# Reshaping a nanobody against the quinol monooxygenase YgiN

The starting design is a 125-residue nanobody that meets its target, the quinol monooxygenase YgiN from Chitinophagaceae, mainly through CDR2. All structures and binding effects described here are computed, not measured.

Target sequence: MKKVLVRYKVKADKVTENETLVKEVYKQLNENKIDGFHYCTFKLGDGVSFVHIAFADTEEANTAFSNLPAFKNFQANIKDRCEELPVASPVTIIGSSDFQVI

Starting nanobody: QVQLVESGGGSVQAGGSLRLSCVASGDIPSIAVYGWFRQAPGKEREGVAALSVFFLNSYYADSVKGRFTVSLDNAKNTVYLQMNSLKPEDTALYYCAASNYGDEPTIDPKDYDYWGQGTQVTVSA

This is the structural model for those sequences.
């Protein structure tokens, strides 16, 4: 089981491109759901920083997400879009209450 | 410059498990991707698994999916390959590799800049 938080900051002129790439990831995930994979993306209040949380219950779920074409497109050239490169942190859930996001 | 040192190889019977370790040293912040490769006698080097430092997402060769797991311990600058349900065809010299540039995990050896010396894995029937 893998639980990861990723934070990065994009260049101001790359924000729209980054959001478009992220939205395509969610389009593919919603069309072809991956059992045991949980994913959420936030744009922070500064308008340029992003946080992704990714929980995979199984290695199969993790692999399926990694092979998702929209995710590969999102990853491509990420260095060139970022003012601050992604930092991935393994996490442990300490608590959760009434968490419903749409 | 980056140096990679593999360890954890050895001999096991089919169905057994081994965990390989690769300790990275030198310019660690520049590493974007780690990969594991293997070469059996008389065969070409082939990719086994890879891991993106940026997202901790991974990619596996079809022959090892579900049996092998790649992981990273950033505090120890160590990448691991957990090998379960080993088969005689997994017998090979296993190499750790690292790339300064890369957007996604890849098992193409041409994408890698730094290589270890290898650690031998032998799986008997």
């Amino acid at each position: 089981m893998k639980k990861v938080l990723v934070r990065y900051k994009v260049k101001a002129d790359k924000v729209t491109e980054n959001e478009t790439l992220v939205k395509e990831v969610y389009k593919q995930l919603n069309e072809n759901k991956i059992d045991g994979f949980h994913y959420c993306t936030f744009k922070l209040g500064d308008g340029v920083s992003f946080v992704h949380i990714a929980f995979a219950d199984t290695e199969e779920a993790n692999t399926a997400f990694s092979n998702l074409p929209a995710f590969k497109n999102f990853q491509a050239n990420i260095k060139d879009r970022c003012e601050e490169l992604p930092v991935a942190s393994p996490v442990t859930i300490i608590g959760s209450s009434d968490f419903q996001v749409i | 410059q980056v140096q990679l040192v593999e360890s954890g190889g050895g001999s096991v019977q089919a169905g057994g498990s081994l965990r390989l370790s690769c300790v990275a040293s030198g310019d660690i912040p520049s590493i974007a991707v780690y990969g594991w490769f293997r070469q059996a006698p008389g065969k070409e080097r082939e990719g086994v698994a890879a891991l993106s430092v940026f997202f901790l997402n991974s990619y596996y060769a079809d022959s090892v999916k579900g049996r092998f797991t790649v992981s990273l311990d950033n505090a120890k600058n160590t990448v691991y390959l957990q090998m379960n349900s080993l088969k005689p065809e997994d017998t090979a010299l296993y190499y750790c590799a690292a790339s300064n540039y890369g957007d996604e995990p890849t098992i193409d050896p041409k994408d890698y800049d730094y290589w270890g010396q290898g650690t031998q894995v032998t799986v008997s029937a």

Numbering is sequential along each chain, with no antibody scheme applied. In CDR2, F54 lies against target I78, K79, L85 and P86, while F55 sits among target V6, F71, F74, Q75 and I78. Binder L56 covers the target's strand residues V4, A88 and P90, and binder N57 and S58 hydrogen-bond to target Q75 and E59, respectively. From CDR3, N100 and D103 reach the target stretch between Q75 and K79.

Each variant is compared with its parent, the best design up to that point.

## N57->Y/E104->Y

With N57->Y in CDR2 and E104->Y in CDR3, the variant is predicted to bind worse. In the parent, N57 touches target F71 and hydrogen-bonds to target Q75, while E104 only grazes the surface. The variant cannot be placed reliably, so crowding by a tyrosine at 57 is just one possible explanation.

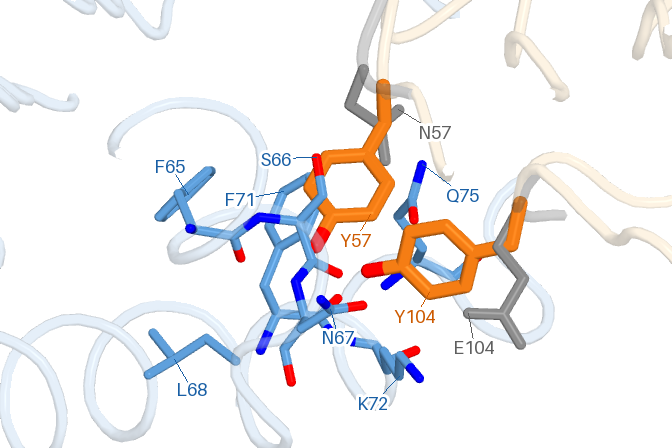
N57->Y/E104->Y laid onto the parent's pose, with old side chains in gray, new ones in orange and target residues, including F71, K72 and Q75, in blue. In every panel, a dashed line is a polar contact in that particular model; the text goes by what most predictions agree on, which may be fewer bonds.

## S52->T/L56->V

The CDR2 replacements S52->T/L56->V leave predicted binding about unchanged, and the parent stays. Binder position 52 gives up only a marginal contact with target Q75. The shorter V56 keeps the backbone hydrogen bond to target K2 but no longer reaches target V4, A88 or P90. Leucine's packing there may be worth little, or the threonine may offset its loss.

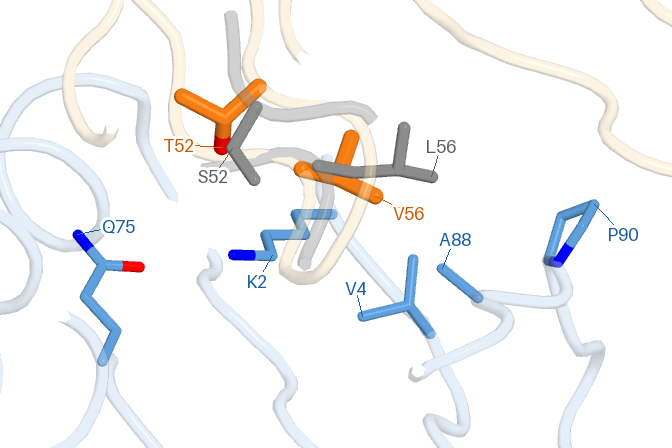
S52->T/L56->V with target K2, V4, Q75, A88 and P90.

## F54->L/F55->S

Predicted binding is greatly reduced by F54->L/F55->S. The parent's two rings cover a largely hydrophobic surface that includes target V6, F71, F74, I78 and P86, and without them no dependable pose emerges. Leucine is smaller and serine is both small and polar, so the pair probably buries this surface poorly.

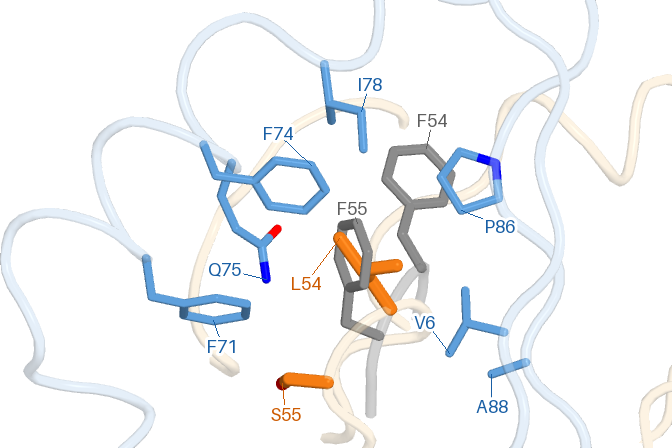
F54->L/F55->S with target V6, F71, F74, I78 and P86.

## F55->D/S58->M

The calculation strongly disfavors F55->D/S58->M. Aspartate puts a charge where F55 meets target V6, F71 and F74, and methionine lacks the hydroxyl that suits S58 to target E59. Either could be costly, but the variant's position is too uncertain to show new contacts.

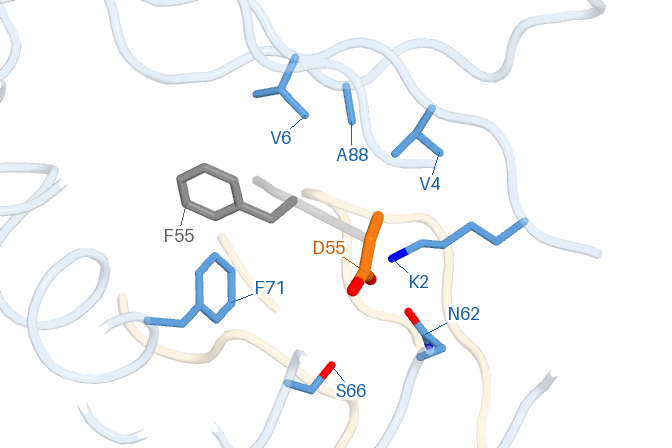
F55->D with target K2, V4, V6 and F71.

## F54->L/N57->V/S58->N

The triple replacement F54->L/N57->V/S58->N is far inferior by the score. It removes the ring beside target I78 and P86, puts a nonpolar group where N57 bonds to target Q75, and changes the partner of target E59. No trustworthy placement is found, which suggests that keeping binder F55 is not enough when its neighbors change this way.

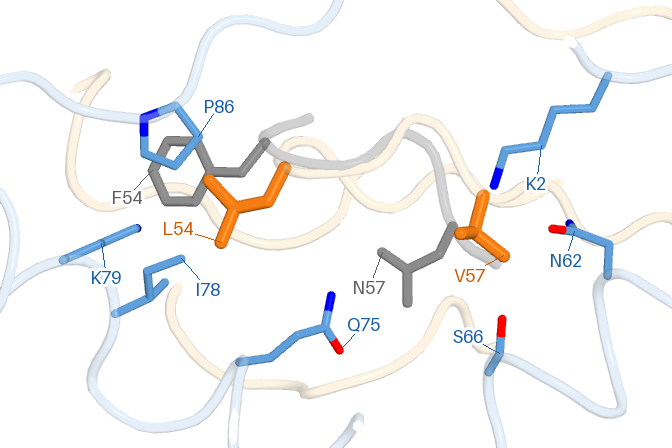
F54->L and N57->V with target S66, Q75, I78, K79 and P86.

## F54->Y/Y101->F/G102->N

Combining F54->Y in CDR2 with Y101->F/G102->N in CDR3 improves predicted binding, and this variant becomes the parent. Y54 keeps the phenylalanine's contacts with target I78, K79, L85 and P86. Binder positions 101 and 102 have no lasting target contact before or after.

Nearby, binder D103 trades its backbone hydrogen bond to target Q75 for bonds to the backbone of target I78 and K79. Replacing a flexible glycine may help position CDR3, although no single replacement can take the credit.

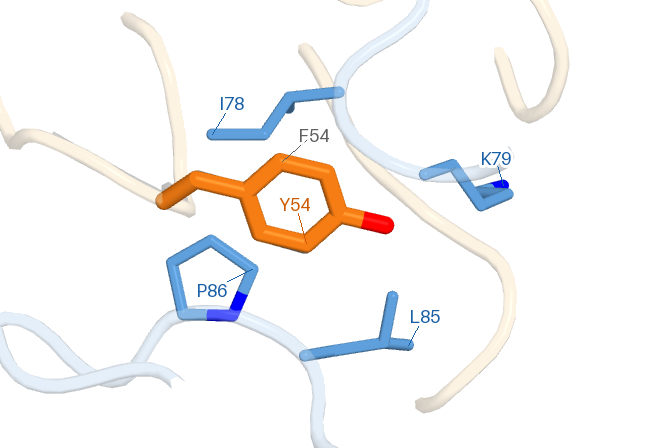
F54->Y with target I78, K79, L85 and P86.

## Y54->F/Y59->L/D103->Y

The variant Y54->F/Y59->L/D103->Y is computed to be unfavorable. Y103 rests against target I78, K79 and P86 but lacks the aspartate's hydrogen bonds to the target backbone, and L59 loses the tyrosine's contact with target N67. The CDR2 rings also shift: F54 moves toward target V6, F71 and F74, while F55 leaves target F74, Q75 and I78 for Y39, H52 and A54. The new packing apparently does not repay what is lost.

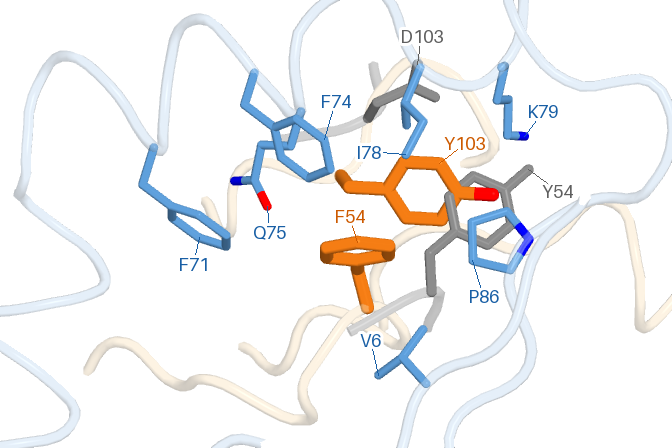
Y54->F and D103->Y with target V6, F71, F74, I78, K79 and P86.

## N57->S/S58->T

The CDR2 pair N57->S/S58->T is favored by the calculation and is carried forward. S57 keeps the hydrogen bond to target Q75 and the contact with F71, and now touches target S66 instead of bonding to it. In the parent, S58 has only a backbone bond to target S66. T58 retains this and adds hydrogen bonds to the target's helical residues E59, N62 and T63, while the backbone of binder L56 gains one to target N62. Threonine's branched side chain plausibly holds its hydroxyl toward this polar patch.

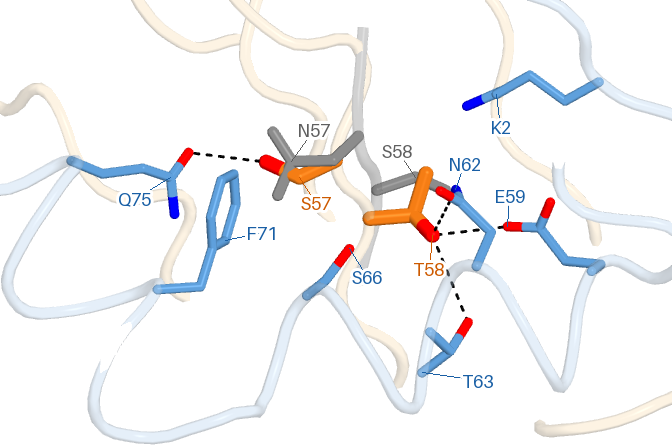
N57->S/S58->T with target E59, N62, T63, S66 and Q75.

## Y54->E/L56->Y/N100->R

With Y54->E/L56->Y/N100->R, the nanobody is predicted to bind much worse. E54 keeps target P86 but loses I78, K79 and L85, and R100 merely brushes target K79, where N100 makes a backbone hydrogen bond. Y56 still covers the target's strands, though its bond to target K2 is gone. The lost ring at 54 and a positive charge beside the target lysine are both plausible causes.

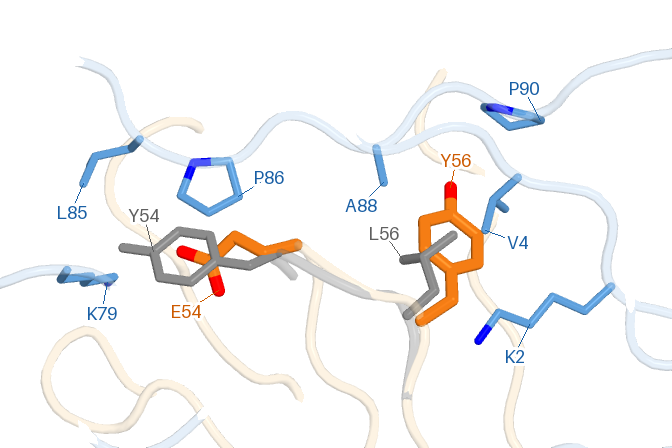
Y54->E and L56->Y with target V4, K79, L85, P86, A88 and P90.

## F55->L/Y59->S

Predicted binding falls sharply with F55->L/Y59->S in CDR2. L55 still touches target F71, F74 and Q75 but falls short of V6, I78 and P86, and S59 loses target N67. Neighboring contacts go too, including that of binder Y54 with target I78. Hydrophobicity alone may be insufficient at 55 without the ring's reach, though the serine could share the blame.

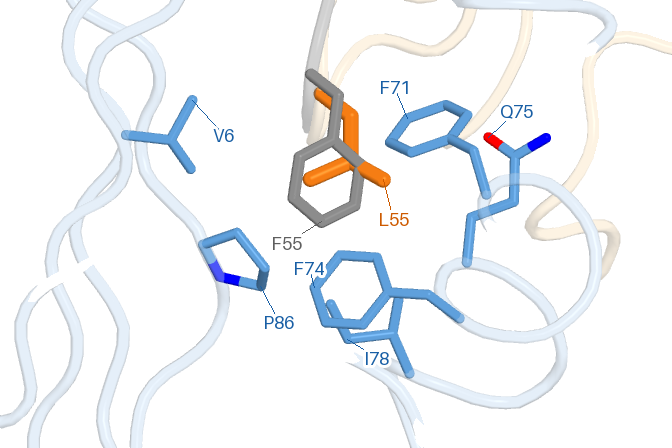
F55->L with target V6, F71, F74, Q75, I78 and P86.

## L56->F/N100->L

The variant L56->F/N100->L is superior by the score and takes over as parent. F56 lies against target K2, V4 and A88, as the leucine does, and extends to P90. It keeps the backbone bond to target N62, though not the one to K2. In CDR3, L100 preserves the bond to target K79, which uses the binder's backbone and so needs no polar side chain. Fuller coverage of the strands is a likely contributor, but the two replacements are not tested separately.

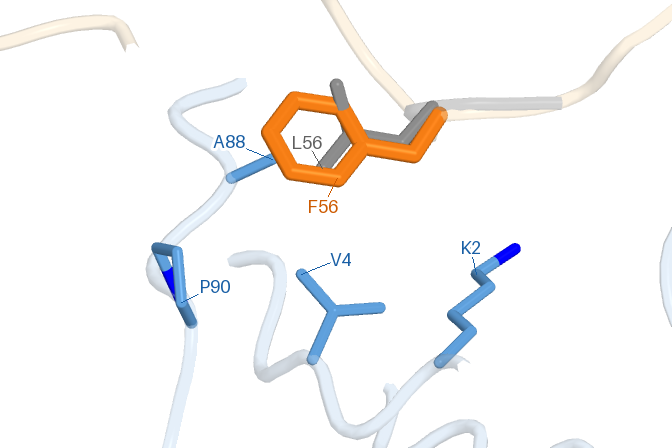
L56->F with target K2, V4, A88 and P90.

## S57->T/T58->L

The replacements S57->T/T58->L are computed to be highly unfavorable. T57 keeps the hydrogen bond to target Q75 and adds contact with target F65 and F71. L58 touches target N62 but, having no hydroxyl, loses the bonds to target E59, N62 and T63. Putting a hydrocarbon against that polar patch is the likelier problem.

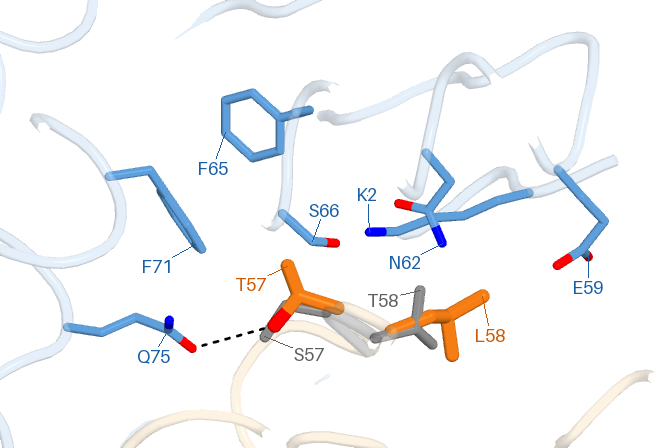
S57->T/T58->L with target E59, N62, F65, S66, F71 and Q75.

## P29->R/D103->N

Pairing P29->R in CDR1 with D103->N in CDR3 reduces predicted binding. Neither residue at 29 makes steady contact with the target. N103 bonds to the backbone of target A76, whereas D103 bonds to that of N77 and I78. A carboxylate may suit those backbone NH groups better than a neutral amide does, although an indirect effect of losing the proline remains possible.

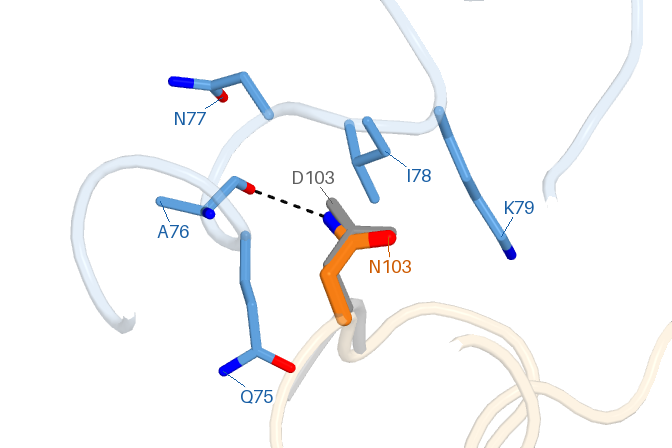
D103->N with target Q75, A76, N77, I78 and K79.

## F56->L/P105->Y

The calculation disfavors F56->L/P105->Y. L56 retains target A88 and the backbone bond to N62 but loses target K2, V4 and P90. In CDR3, Y105 only skims target Q75, as the proline does. Gains elsewhere, such as a bond from binder Y59 to the backbone of target S66, apparently fail to offset the thinner strand coverage or any change in CDR3 shape.

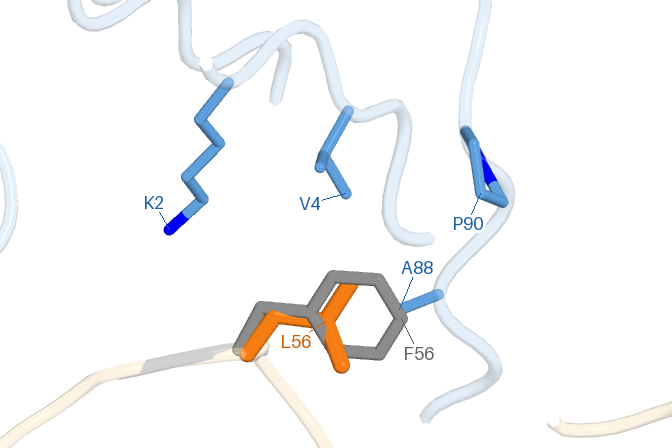
F56->L with target K2, V4, A88 and P90.

## P29->R/S99->A

With P29->R in CDR1 and S99->A in CDR3, the variant is inferior by the score. Neither position touches the target consistently, before or after, so the contacts do not explain this result.

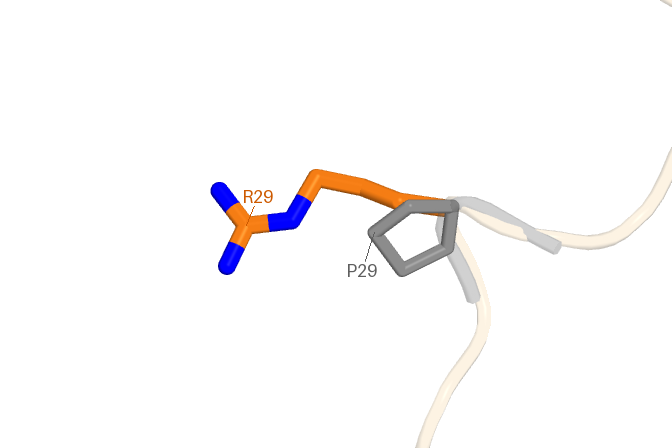
P29->R, with no target residue near enough to be drawn.

## N102->E/D103->Q

The CDR3 variant N102->E/D103->Q is predicted to bind far worse. Q103 has only glancing contacts in place of the aspartate's bonds to the backbone of target N77 and I78. While N102 hardly reaches target K79, E102 meets target V6 and P86 and forms a backbone-to-backbone bond with P86. The nanobody sits differently, so these new contacts belong to another arrangement and cannot be read as additions to the parent's interface.

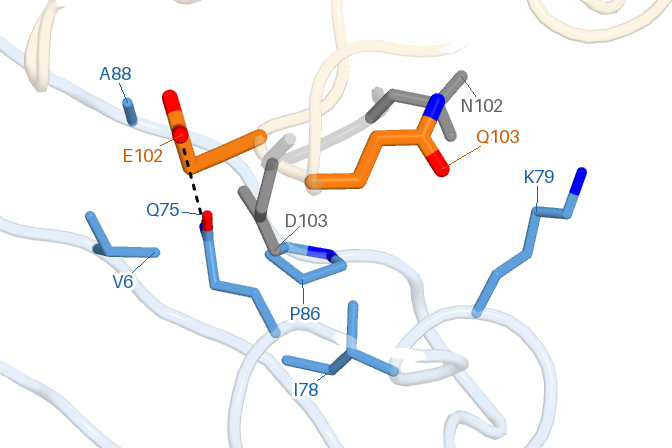
N102->E/D103->Q, with the parent laid onto the new pose, beside target V6, I78, K79 and P86.

## Y54->F/F56->L

Restoring two starting residues through Y54->F/F56->L is computed to be unfavorable. F54 touches target I78, K79 and P86 just as Y54 does, whereas L56 keeps target V4 but loses K2, A88 and P90. Binder D103 gains a bond to the backbone of target K79, evidently without making up the difference. The contacts again point to the ring at 56, though the tyrosine hydroxyl may also contribute.

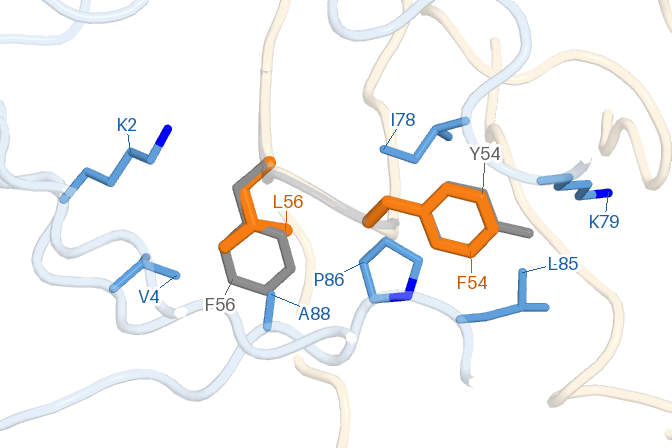
Y54->F/F56->L with target K2, V4, I78, K79, P86, A88 and P90.

## F56->V/D103->Y

Predicted binding is greatly reduced with F56->V/D103->Y. The parent uses these positions to cover the target's strands and to bond to the backbone of target N77 and I78. The variant has no reliable placement, perhaps because a short valine and a bulky tyrosine disturb both sites at once.

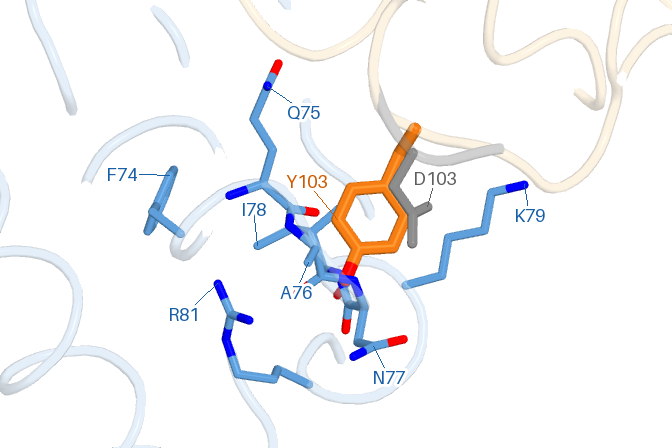
D103->Y laid onto the parent's pose, with target Q75, A76, N77, I78 and K79.

## The resulting design

The best design overall carries F54->Y/L56->F/N57->S/S58->T/N100->L/Y101->F/G102->N. It is predicted to bind far better than the starting nanobody, and its interface is modelled with confidence.

Final nanobody: QVQLVESGGGSVQAGGSLRLSCVASGDIPSIAVYGWFRQAPGKEREGVAALSVYFFSTYYADSVKGRFTVSLDNAKNTVYLQMNSLKPEDTALYYCAASLFNDEPTIDPKDYDYWGQGTQVTVSA

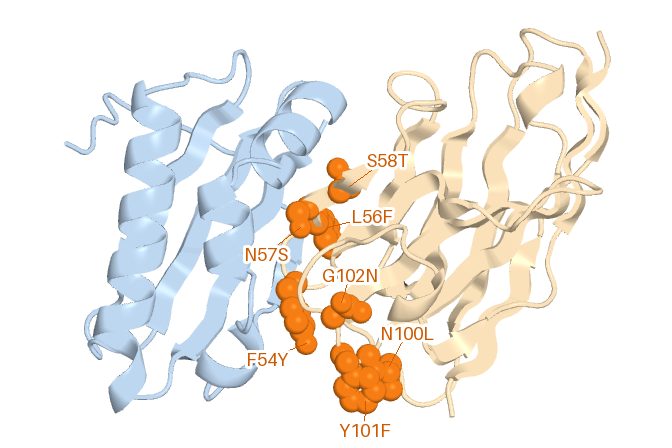
The whole final complex, with the target in pale blue, the binder in pale orange and side chains that differ from the start as orange spheres.

## What this target wants from a binder

The predictions favor an aromatic run in CDR2. Binder Y54 lies against target I78, K79 and P86, binder F55 fills the hydrophobic area around target V6, F71 and F74, and binder F56 covers target K2, V4, A88 and P90. Small hydroxyl-bearing residues are favored next, with serine at 57 bonding to target Q75 and threonine at 58 to target E59, N62 and T63. Binder Y59 and framework Y60 add contacts on the same helical stretch.

In CDR3, the predictions favor aspartate at 103, facing the backbone of target N77 and I78. Position 100 bonds through its own backbone as either asparagine or leucine, while F101 and N102 come with a favorable variant but have no clear direct role.

The changes to avoid are smaller or charged residues at 54 and 55, a shorter aliphatic chain in place of F56, a nonpolar residue at 58, and an amide or tyrosine at 103. Because every variant combines replacements, these preferences are inferred from recurring patterns in the predictions.